Q: What surface does this minibinder cover on its target, a carrier domain-containing protein?

Target: MKDKVEGIIFAAVDGLSHVLAQPVDCTAGSETALFGAEGQLDSMSLVSLIVSVEEAVEEAFGVAIVLASEKAMSARRSPFASVASLTEHVVTLIGEHAHA

Starting binder: SEDERRDYLFLIRFEEDGKTYQGYAALVRDEDEEKAKVDVSLRNNKGRRRLINLYDPRAEIIEDDDRRYLSFVDPDDDETEVYEILGMMAFNQ

Predicted structure:
Amino acid sequence: MKDKVEGIIFAAVDGLSHVLAQPVDCTAGSETALFGAEGQLDSMSLVSLIVSVEEAVEEAFGVAIVLASEKAMSARRSPFASVASLTEHVVTLIGEHAHA
Amino acid sequence: SEDERRDYLFLIRFEEDGKTYQGYAALVRDEDEEKAKVDVSLRNNKGRRRLINLYDPRAEIIEDDDRRYLSFVDPDDDETEVYEILGMMAFNQ
Repeated sequence: MKDKVEGIIFAAVDGLSHVLAQPVDCTAGSETALFGAEGQLDSMSLVSLIVSVEEAVEEAFGVAIVLASEKAMSARRSPFASVASLTEHVVTLIGEHAHA
Repeated sequence: SEDERRDYLFLIRFEEDGKTYQGYAALVRDEDEEKAKVDVSLRNNKGRRRLINLYDPRAEIIEDDDRRYLSFVDPDDDETEVYEILGMMAFNQ
């Protein structure tokens, strides 16, 4: 599951790079910075990424998740900081949906 | 505080005809020109709607009692749109 989710995120980032002024540099792999002080995205790009990931997760796993919930937005450590943190966040949300 | 904040990500809600739509908005200010871009993406239980970005220098966050709202002008008809803010992240650059 984790590898599939990470692949979805990389694909969404790649698709987003087609419309950005500068493509996202993914050479750091899972440590690729997304949103935040060292991040490569602004809030407009982050919205596009979130929507793309939510759509891909629904298609691949049959679950509708909300990545930027009130809880996620108030978290001390942003789940949107890197590919790794976003991957863990998505995996967690898929698991929580299965238990609801 | 407000003088250094530039990017916002919002979780928003809109209710119409008994249906609840939930989605995201972003507000990015261009400090050199004092313009704002707004991008809204909403969905309900049947699909997704997206209202695409506009430049609106009057986009604003409104507080009313214990609720907050994002207000901006829809470029298609020049009417003011108002969405309830359920959550917000702010980022300075």

A: Its strands cover a largely helical, hydrophobic patch that includes target Phe35, Met44, Leu46, Val47, Ile50 and Met73, bordered by polar Ser43, Ser48, Glu54 and Glu70. All structures and binding changes here are computed, not measured. Each mutant is built on and compared with the baseline, the best design so far.

Q: Binder Leu86 rests against target Glu70. What does L86N do?

A: Predicted affinity is lower, and no reliable pose emerges. Asparagine may be a poor substitute for leucine against the glutamate's nonpolar stem.

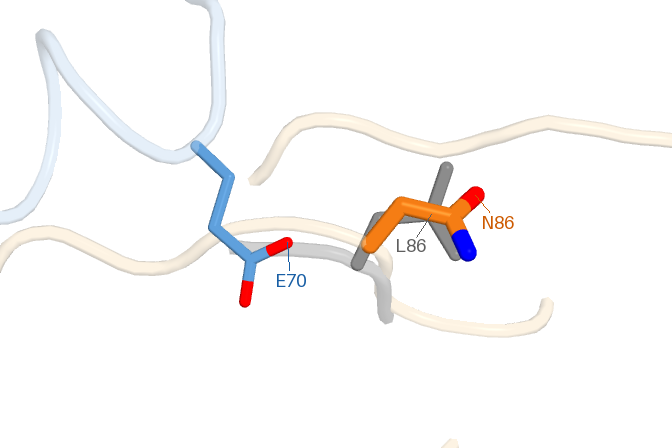
L86N beside target Glu70, with the old side chain gray, the new one orange and target residues blue. Dashes in these pictures mark polar contacts in a single prediction; the text follows the consensus of the predictions, so the two can differ.

Q: What about L9F, V28I, M89L and F91V? Leu9 touches target Leu46 and Met73; Val28 touches Met44; Met89 meets Phe35, Met73 and Phe80; Phe91 meets Phe35.

A: This mutant outperforms in silico and becomes the baseline. Phe9 adds target Phe35, Val47, Ile50 and Ala68, Ile28 adds Asp42, Val91 adds Gly36, and Leu89 keeps methionine's partners. The ring at position 9 probably fills the hydrophobic patch better, though no mutation is isolated.

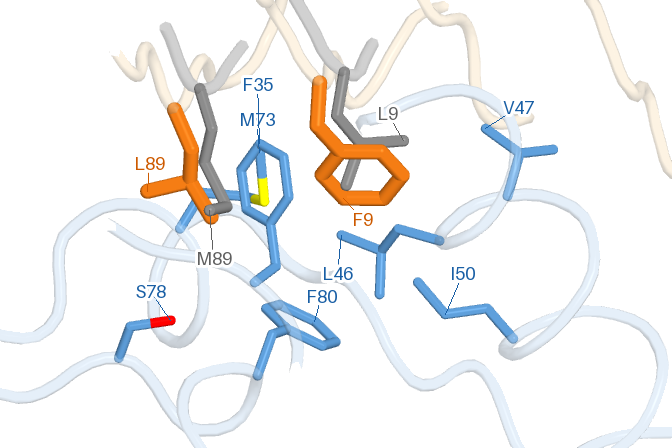
L9F and M89L among target Phe35, Leu46, Val47, Ile50, Met73 and Phe80.

Q: And Y8N, F9N, A25D and L86K? Tyr8's backbone hydrogen-bonds to target Ser43, Phe9 fills the patch, Ala25 grazes Val47, and Leu86 meets Glu70.

A: Predicted affinity is far lower, with no dependable pose. Putting polar or charged groups against a hydrophobic surface is a likely cost.

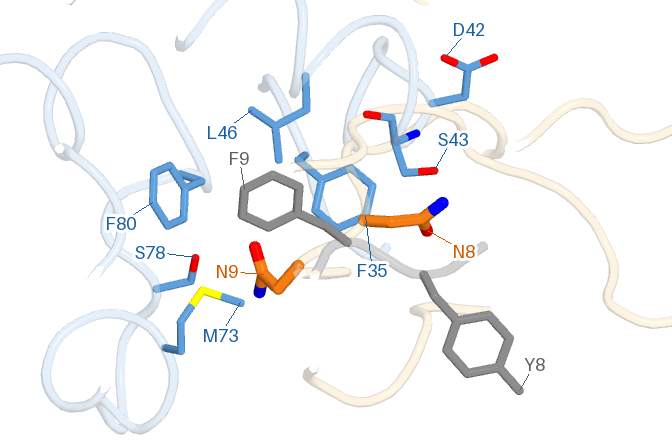
F9N and Y8N overlaid on the baseline pose, near target Phe35, Ser43, Leu46 and Met73.

Q: How about D7S, F10V, A26W and R49Y? Asp7 touches target Asp42 and hydrogen-bonds to Ser43, and Ala26 lies against Ser43 and Met44. Phe10 and Arg49 skim target Met73 and Val51, respectively.

A: The mutant underperforms heavily in silico and cannot be placed with confidence. Tryptophan may be too bulky for alanine's space, though the other mutations could contribute.

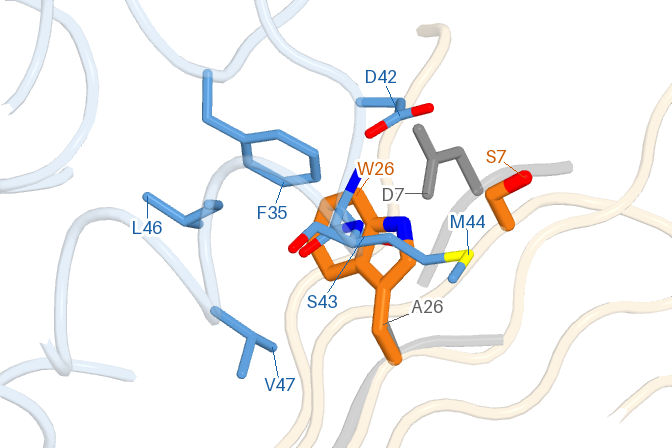
A26W and D7S overlaid on the baseline pose, near target Asp42, Ser43, Met44 and Val47.

Q: Take F9L, Y24W, A25S and R43K. Phe9 occupies the patch, Ala25 grazes target Val47, and binder Arg43 pairs with target Glu58. Tyr24 contacts target Val47, Ile50 and Ala68, hydrogen-bonding to Glu54 and Leu67's backbone.

A: Predicted affinity is much lower, and the pose is uncertain. Tryptophan lacks tyrosine's hydroxyl and leucine is smaller than phenylalanine, so both hydrogen bonding and packing may suffer.

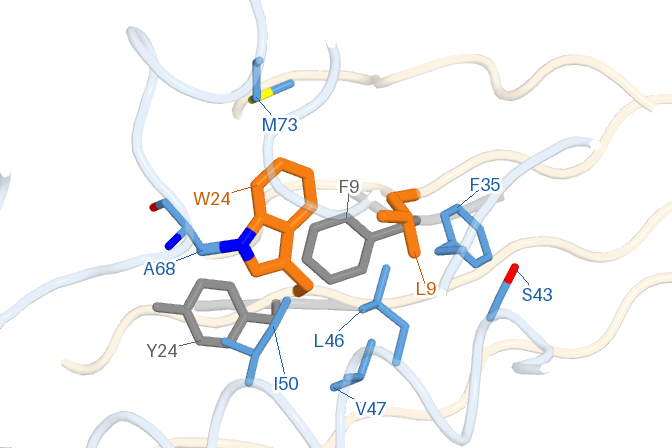
Y24W and F9L with target Phe35, Leu46, Val47, Ile50 and Ala68.

Q: What of F9L, R29K, V82R and V91F? Phe9 spans the patch, Val91 touches target Phe35 and Gly36, and Arg29 and Val82 have no stable target partner.

A: It underperforms in silico. Leu9 reaches only target Leu46 and Met73, while Phe91 keeps valine's partners, which suggests that lost packing at position 9 is responsible.

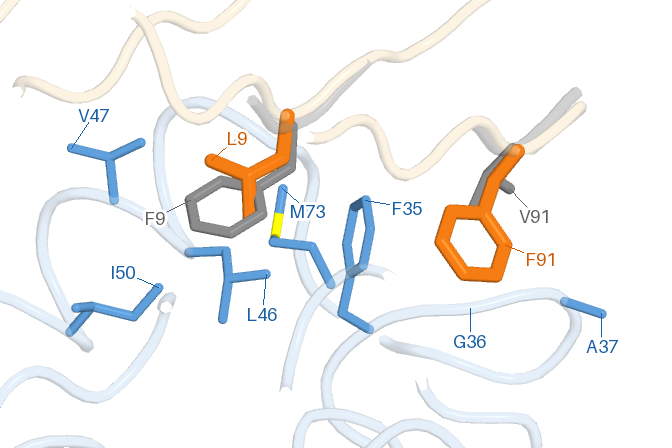
F9L and V91F with target Phe35, Gly36, Leu46 and Met73.

Q: Binder Val38 makes no lasting target contact. What happens with V38L?

A: Predicted affinity is about the same, so the baseline stays. Leu38 also has no regular partner, and a salt bridge appears between binder Arg49 and target Glu54 without evident benefit.

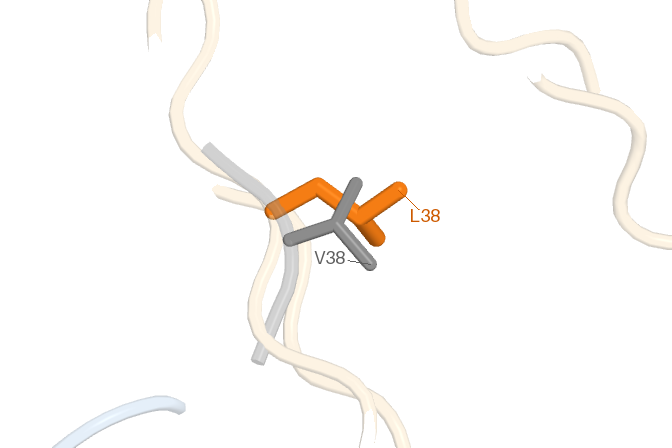
V38L, with no target residue close enough to draw.

Q: And D39K, where the aspartate lies against target Met44?

A: Predicted affinity is higher, and Lys39 joins the baseline. It keeps target Met44, reaches Val47 and hydrogen-bonds to Ser48, while binder Arg49 pairs with target Glu54. Lysine's long stem probably covers hydrophobic surface while its amine reaches the polar rim, and its charge may suit this acidic target.

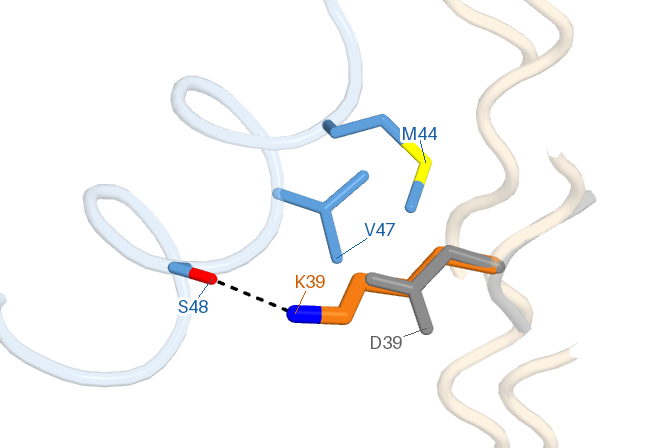
D39K with target Met44, Val47 and Ser48.

Q: Binder Ala26 sits against target Ser43 and Met44. How does A26V fare?

A: It underperforms by a wide margin in silico, leaving no trustworthy pose. The gap seems too tight even for valine's branch.

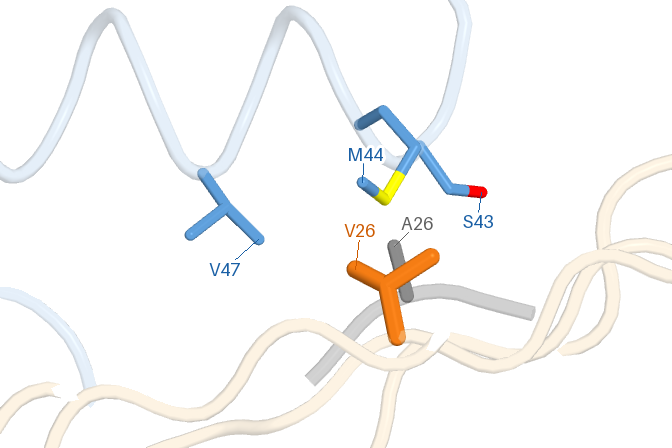
A26V with target Ser43, Met44 and Val47.

Q: What about F10L with P57V? Phe10 brushes target Met73, and Pro57 has no persistent target contact.

A: The pair outperforms the baseline in silico, and both are carried forward. Leu10 still only brushes target Met73 and Val57 gains no partner, although binder Tyr55 now meets target Met44. The mutated residues' contacts don't explain the gain; replacing proline might regularize its strand.

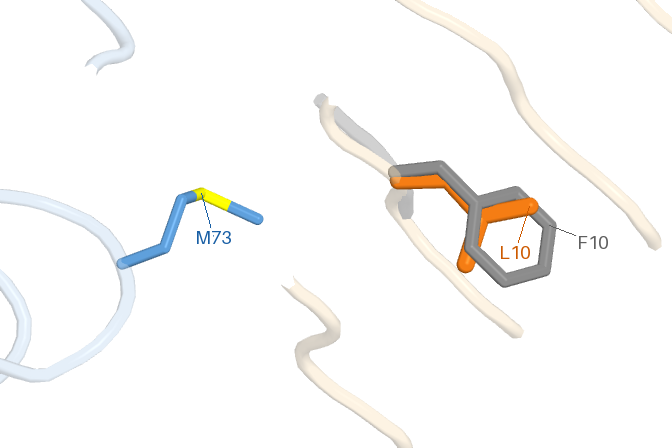
F10L beside target Met73.

Q: Binder Glu79 also lacks a regular target partner. What does E79K do?

A: Predicted affinity is essentially unchanged, and the mutation is not kept. Lys79 finds no partner either, so added positive charge alone seems insufficient.

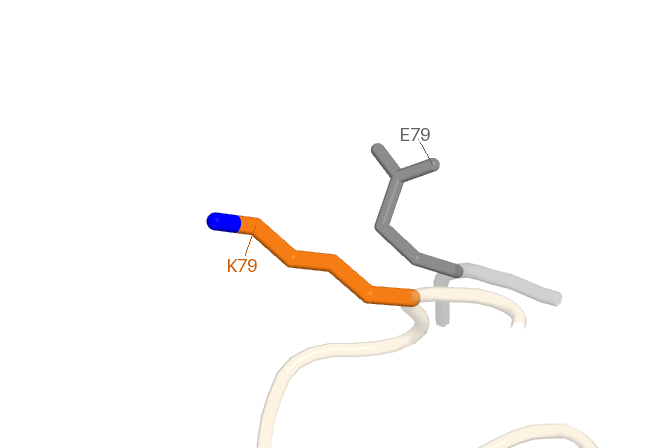
E79K, with no target residue near enough to show.

Q: Consider D7E, Y8E, L11M and G87K. Asp7 touches target Asp42 and, like Tyr8's backbone, hydrogen-bonds to Ser43. Leu11 contacts target Ala68, Ser69, Glu70 and Met73, and Gly87 grazes Met73.

A: Predicted affinity is far lower. The bonds to target Ser43 survive, and Lys87 meets Glu70 and Met73 and hydrogen-bonds to Ser74. However, Glu7 brings its negative charge near target Asp42, Met11 loses Ala68 and Met73, and binder Phe9 and Leu89 lose target Phe80. Repulsion and looser packing plausibly outweigh the additions.

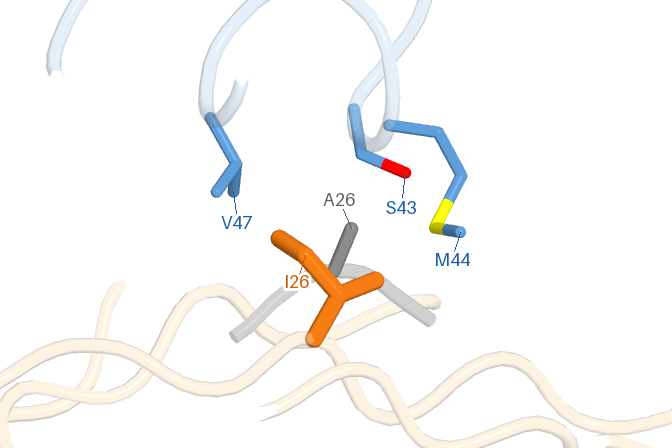
A26I beside target Ser43, Met44 and Val47.

Q: That skips a mutant that comes just before this one, on the same baseline. Binder Ala26 contacts target Ser43 and Met44, so what does A26I do?

A: It underperforms severely in silico, with no convincing pose. As with valine, crowding is the likely cause. Neither it nor the mutant carrying L11M and G87K changes the baseline.

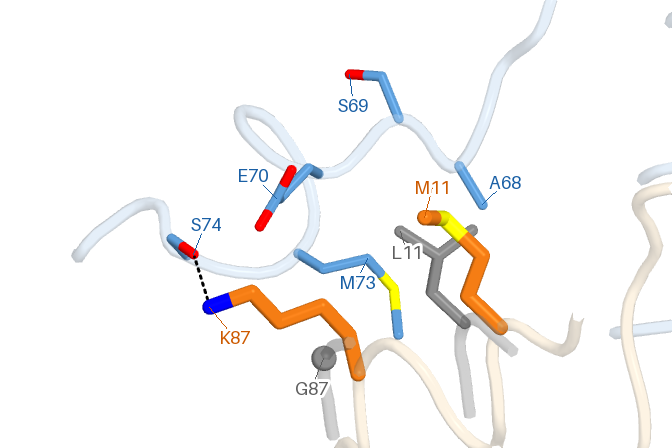
L11M and G87K with target Ala68, Ser69, Glu70, Met73 and Ser74.

Q: How about F9L, L11R, L27M and N53P? Phe9 fills the patch, including target Phe80, and Leu11 covers target Ala68 through Glu70 and Met73. Leu27 skims target Ser43, and Asn53 skims Met44.

A: This one underperforms in silico. Leu9 loses target Phe35, Val47 and Ala68, Arg11 makes only glancing contacts, and Met27 and Pro53 remain peripheral. Thinner hydrophobic packing probably explains it.

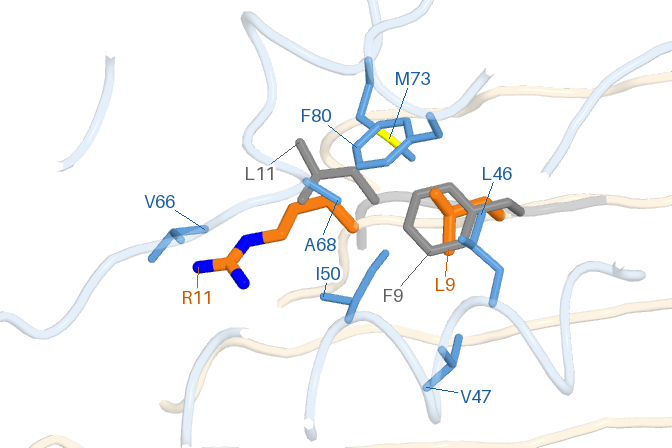
F9L and L11R with target Leu46, Ile50, Val66, Ala68 and Met73.

Q: And D7N, K37A, R49Y and G87I? Asp7 hydrogen-bonds to target Ser43, Lys37 leans on Met44, Arg49 touches Val51 and pairs with Glu54, and Gly87 grazes Met73.

A: Predicted affinity is much lower, and the placement is unresolved. Losing the salt bridge and lysine's packing could matter, but the effects cannot be separated.

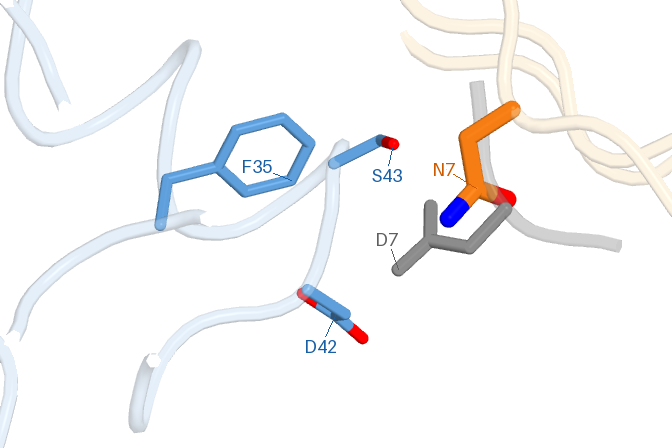
D7N with target Phe35, Asp42 and Ser43.

Q: Binder Val38 lightly touches target Met44 in this baseline. What does V38A do?

A: Predicted affinity is lower. Ala38 keeps that light touch and binder Arg43 gains a salt bridge to target Glu54, so contacts don't account for the loss. Valine may support the strand better.

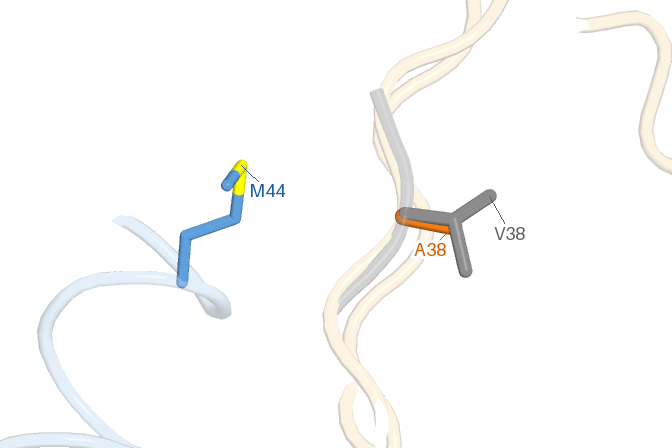
V38A beside target Met44.

Q: Binder Phe9 contacts target Phe35, Leu46, Val47, Ile50, Ala68, Met73 and Phe80. What about F9A?

A: In silico, it underperforms greatly. Ala9 retains only target Phe35, while binder Leu11 loses target Ser69 and Tyr24 loses Val47. This single mutation suggests that the ring anchors the interface and helps seat its neighbours.

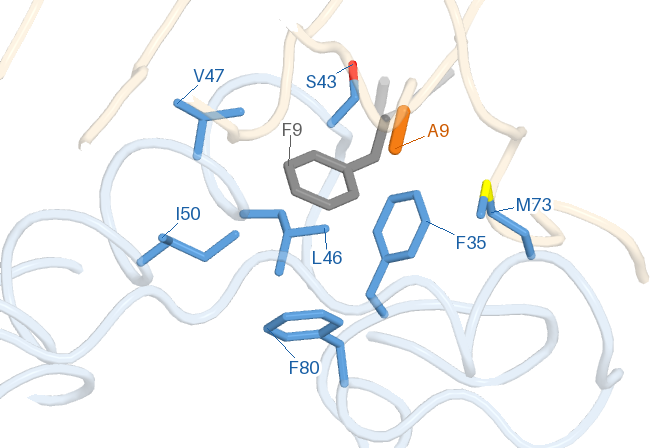
F9A with target Phe35, Leu46, Val47, Ile50, Met73 and Phe80.

Q: What of F9L, Q22F, R49K and N53S? Phe9 fills the patch, and Arg49 engages target Val51 and Glu54. Gln22 brushes target Ala68 through Glu70, and Asn53 brushes Met44.

A: Predicted affinity is lower. Leu9 keeps only target Phe35, Leu46 and Phe80, Phe22 grazes Ala68, and Lys49 and Ser53 have no stable partners. Binder Tyr24 also loses its hydrogen bond to target Glu54, so both the centre and the rim may contribute.

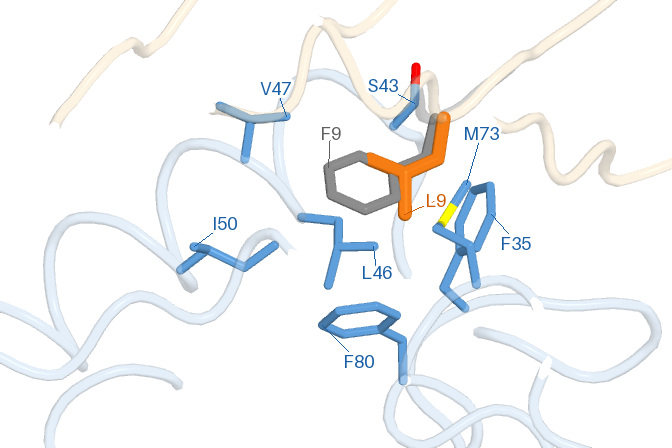
F9L with target Phe35, Leu46, Val47, Ile50, Met73 and Phe80.

Q: Binder Asp7 touches target Asp42 and hydrogen-bonds to Ser43's backbone and side chain. How does D7S fare?

A: It is roughly level in silico, so Asp7 stays. Ser7 loses the contact with target Asp42 but preserves the hydrogen bonds, which may be enough here.

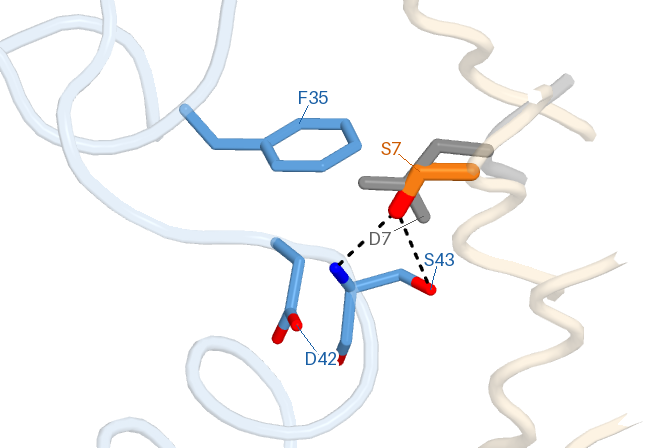
D7S with target Phe35, Asp42 and Ser43.

Q: Which design comes out best overall?

A: The one carrying L9F, F10L, V28I, D39K, P57V, M89L and F91V. Its predicted affinity is far higher than the starting binder's, and its interface is modelled with confidence.

Final binder: SEDERRDYFLLIRFEEDGKTYQGYAALIRDEDEEKAKVKVSLRNNKGRRRLINLYDVRAEIIEDDDRRYLSFVDPDDDETEVYEILGMLAVNQ

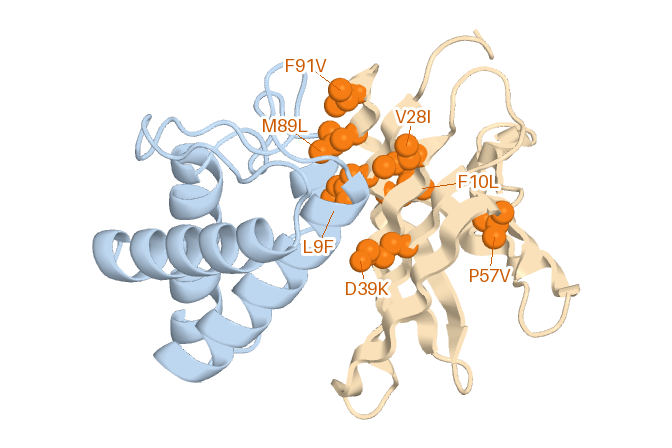
The final complex, with the target pale blue, the binder pale orange and side chains that differ from the start as orange spheres.

Q: So what does this target want from a binder?

A: The predictions favor phenylalanine at binder position 9, filling the hydrophobic patch, with nonpolar Leu11, Ile28, Leu86, Leu89 and Val91 around it. Position 26 does best as a small alanine against target Ser43 and Met44. At the rim, they favor Lys39 reaching target Ser48, Tyr24 and Arg49 engaging target Glu54, and a short hydrogen-bonding residue at position 7 for target Ser43. Support for positions 11, 24, 28, 49, 89 and 91 comes only from contacts and combined mutations.

They argue against shrinking binder Phe9, enlarging Ala26, making Leu86 polar or trimming Val38, and more tentatively against extending a negative charge toward target Asp42.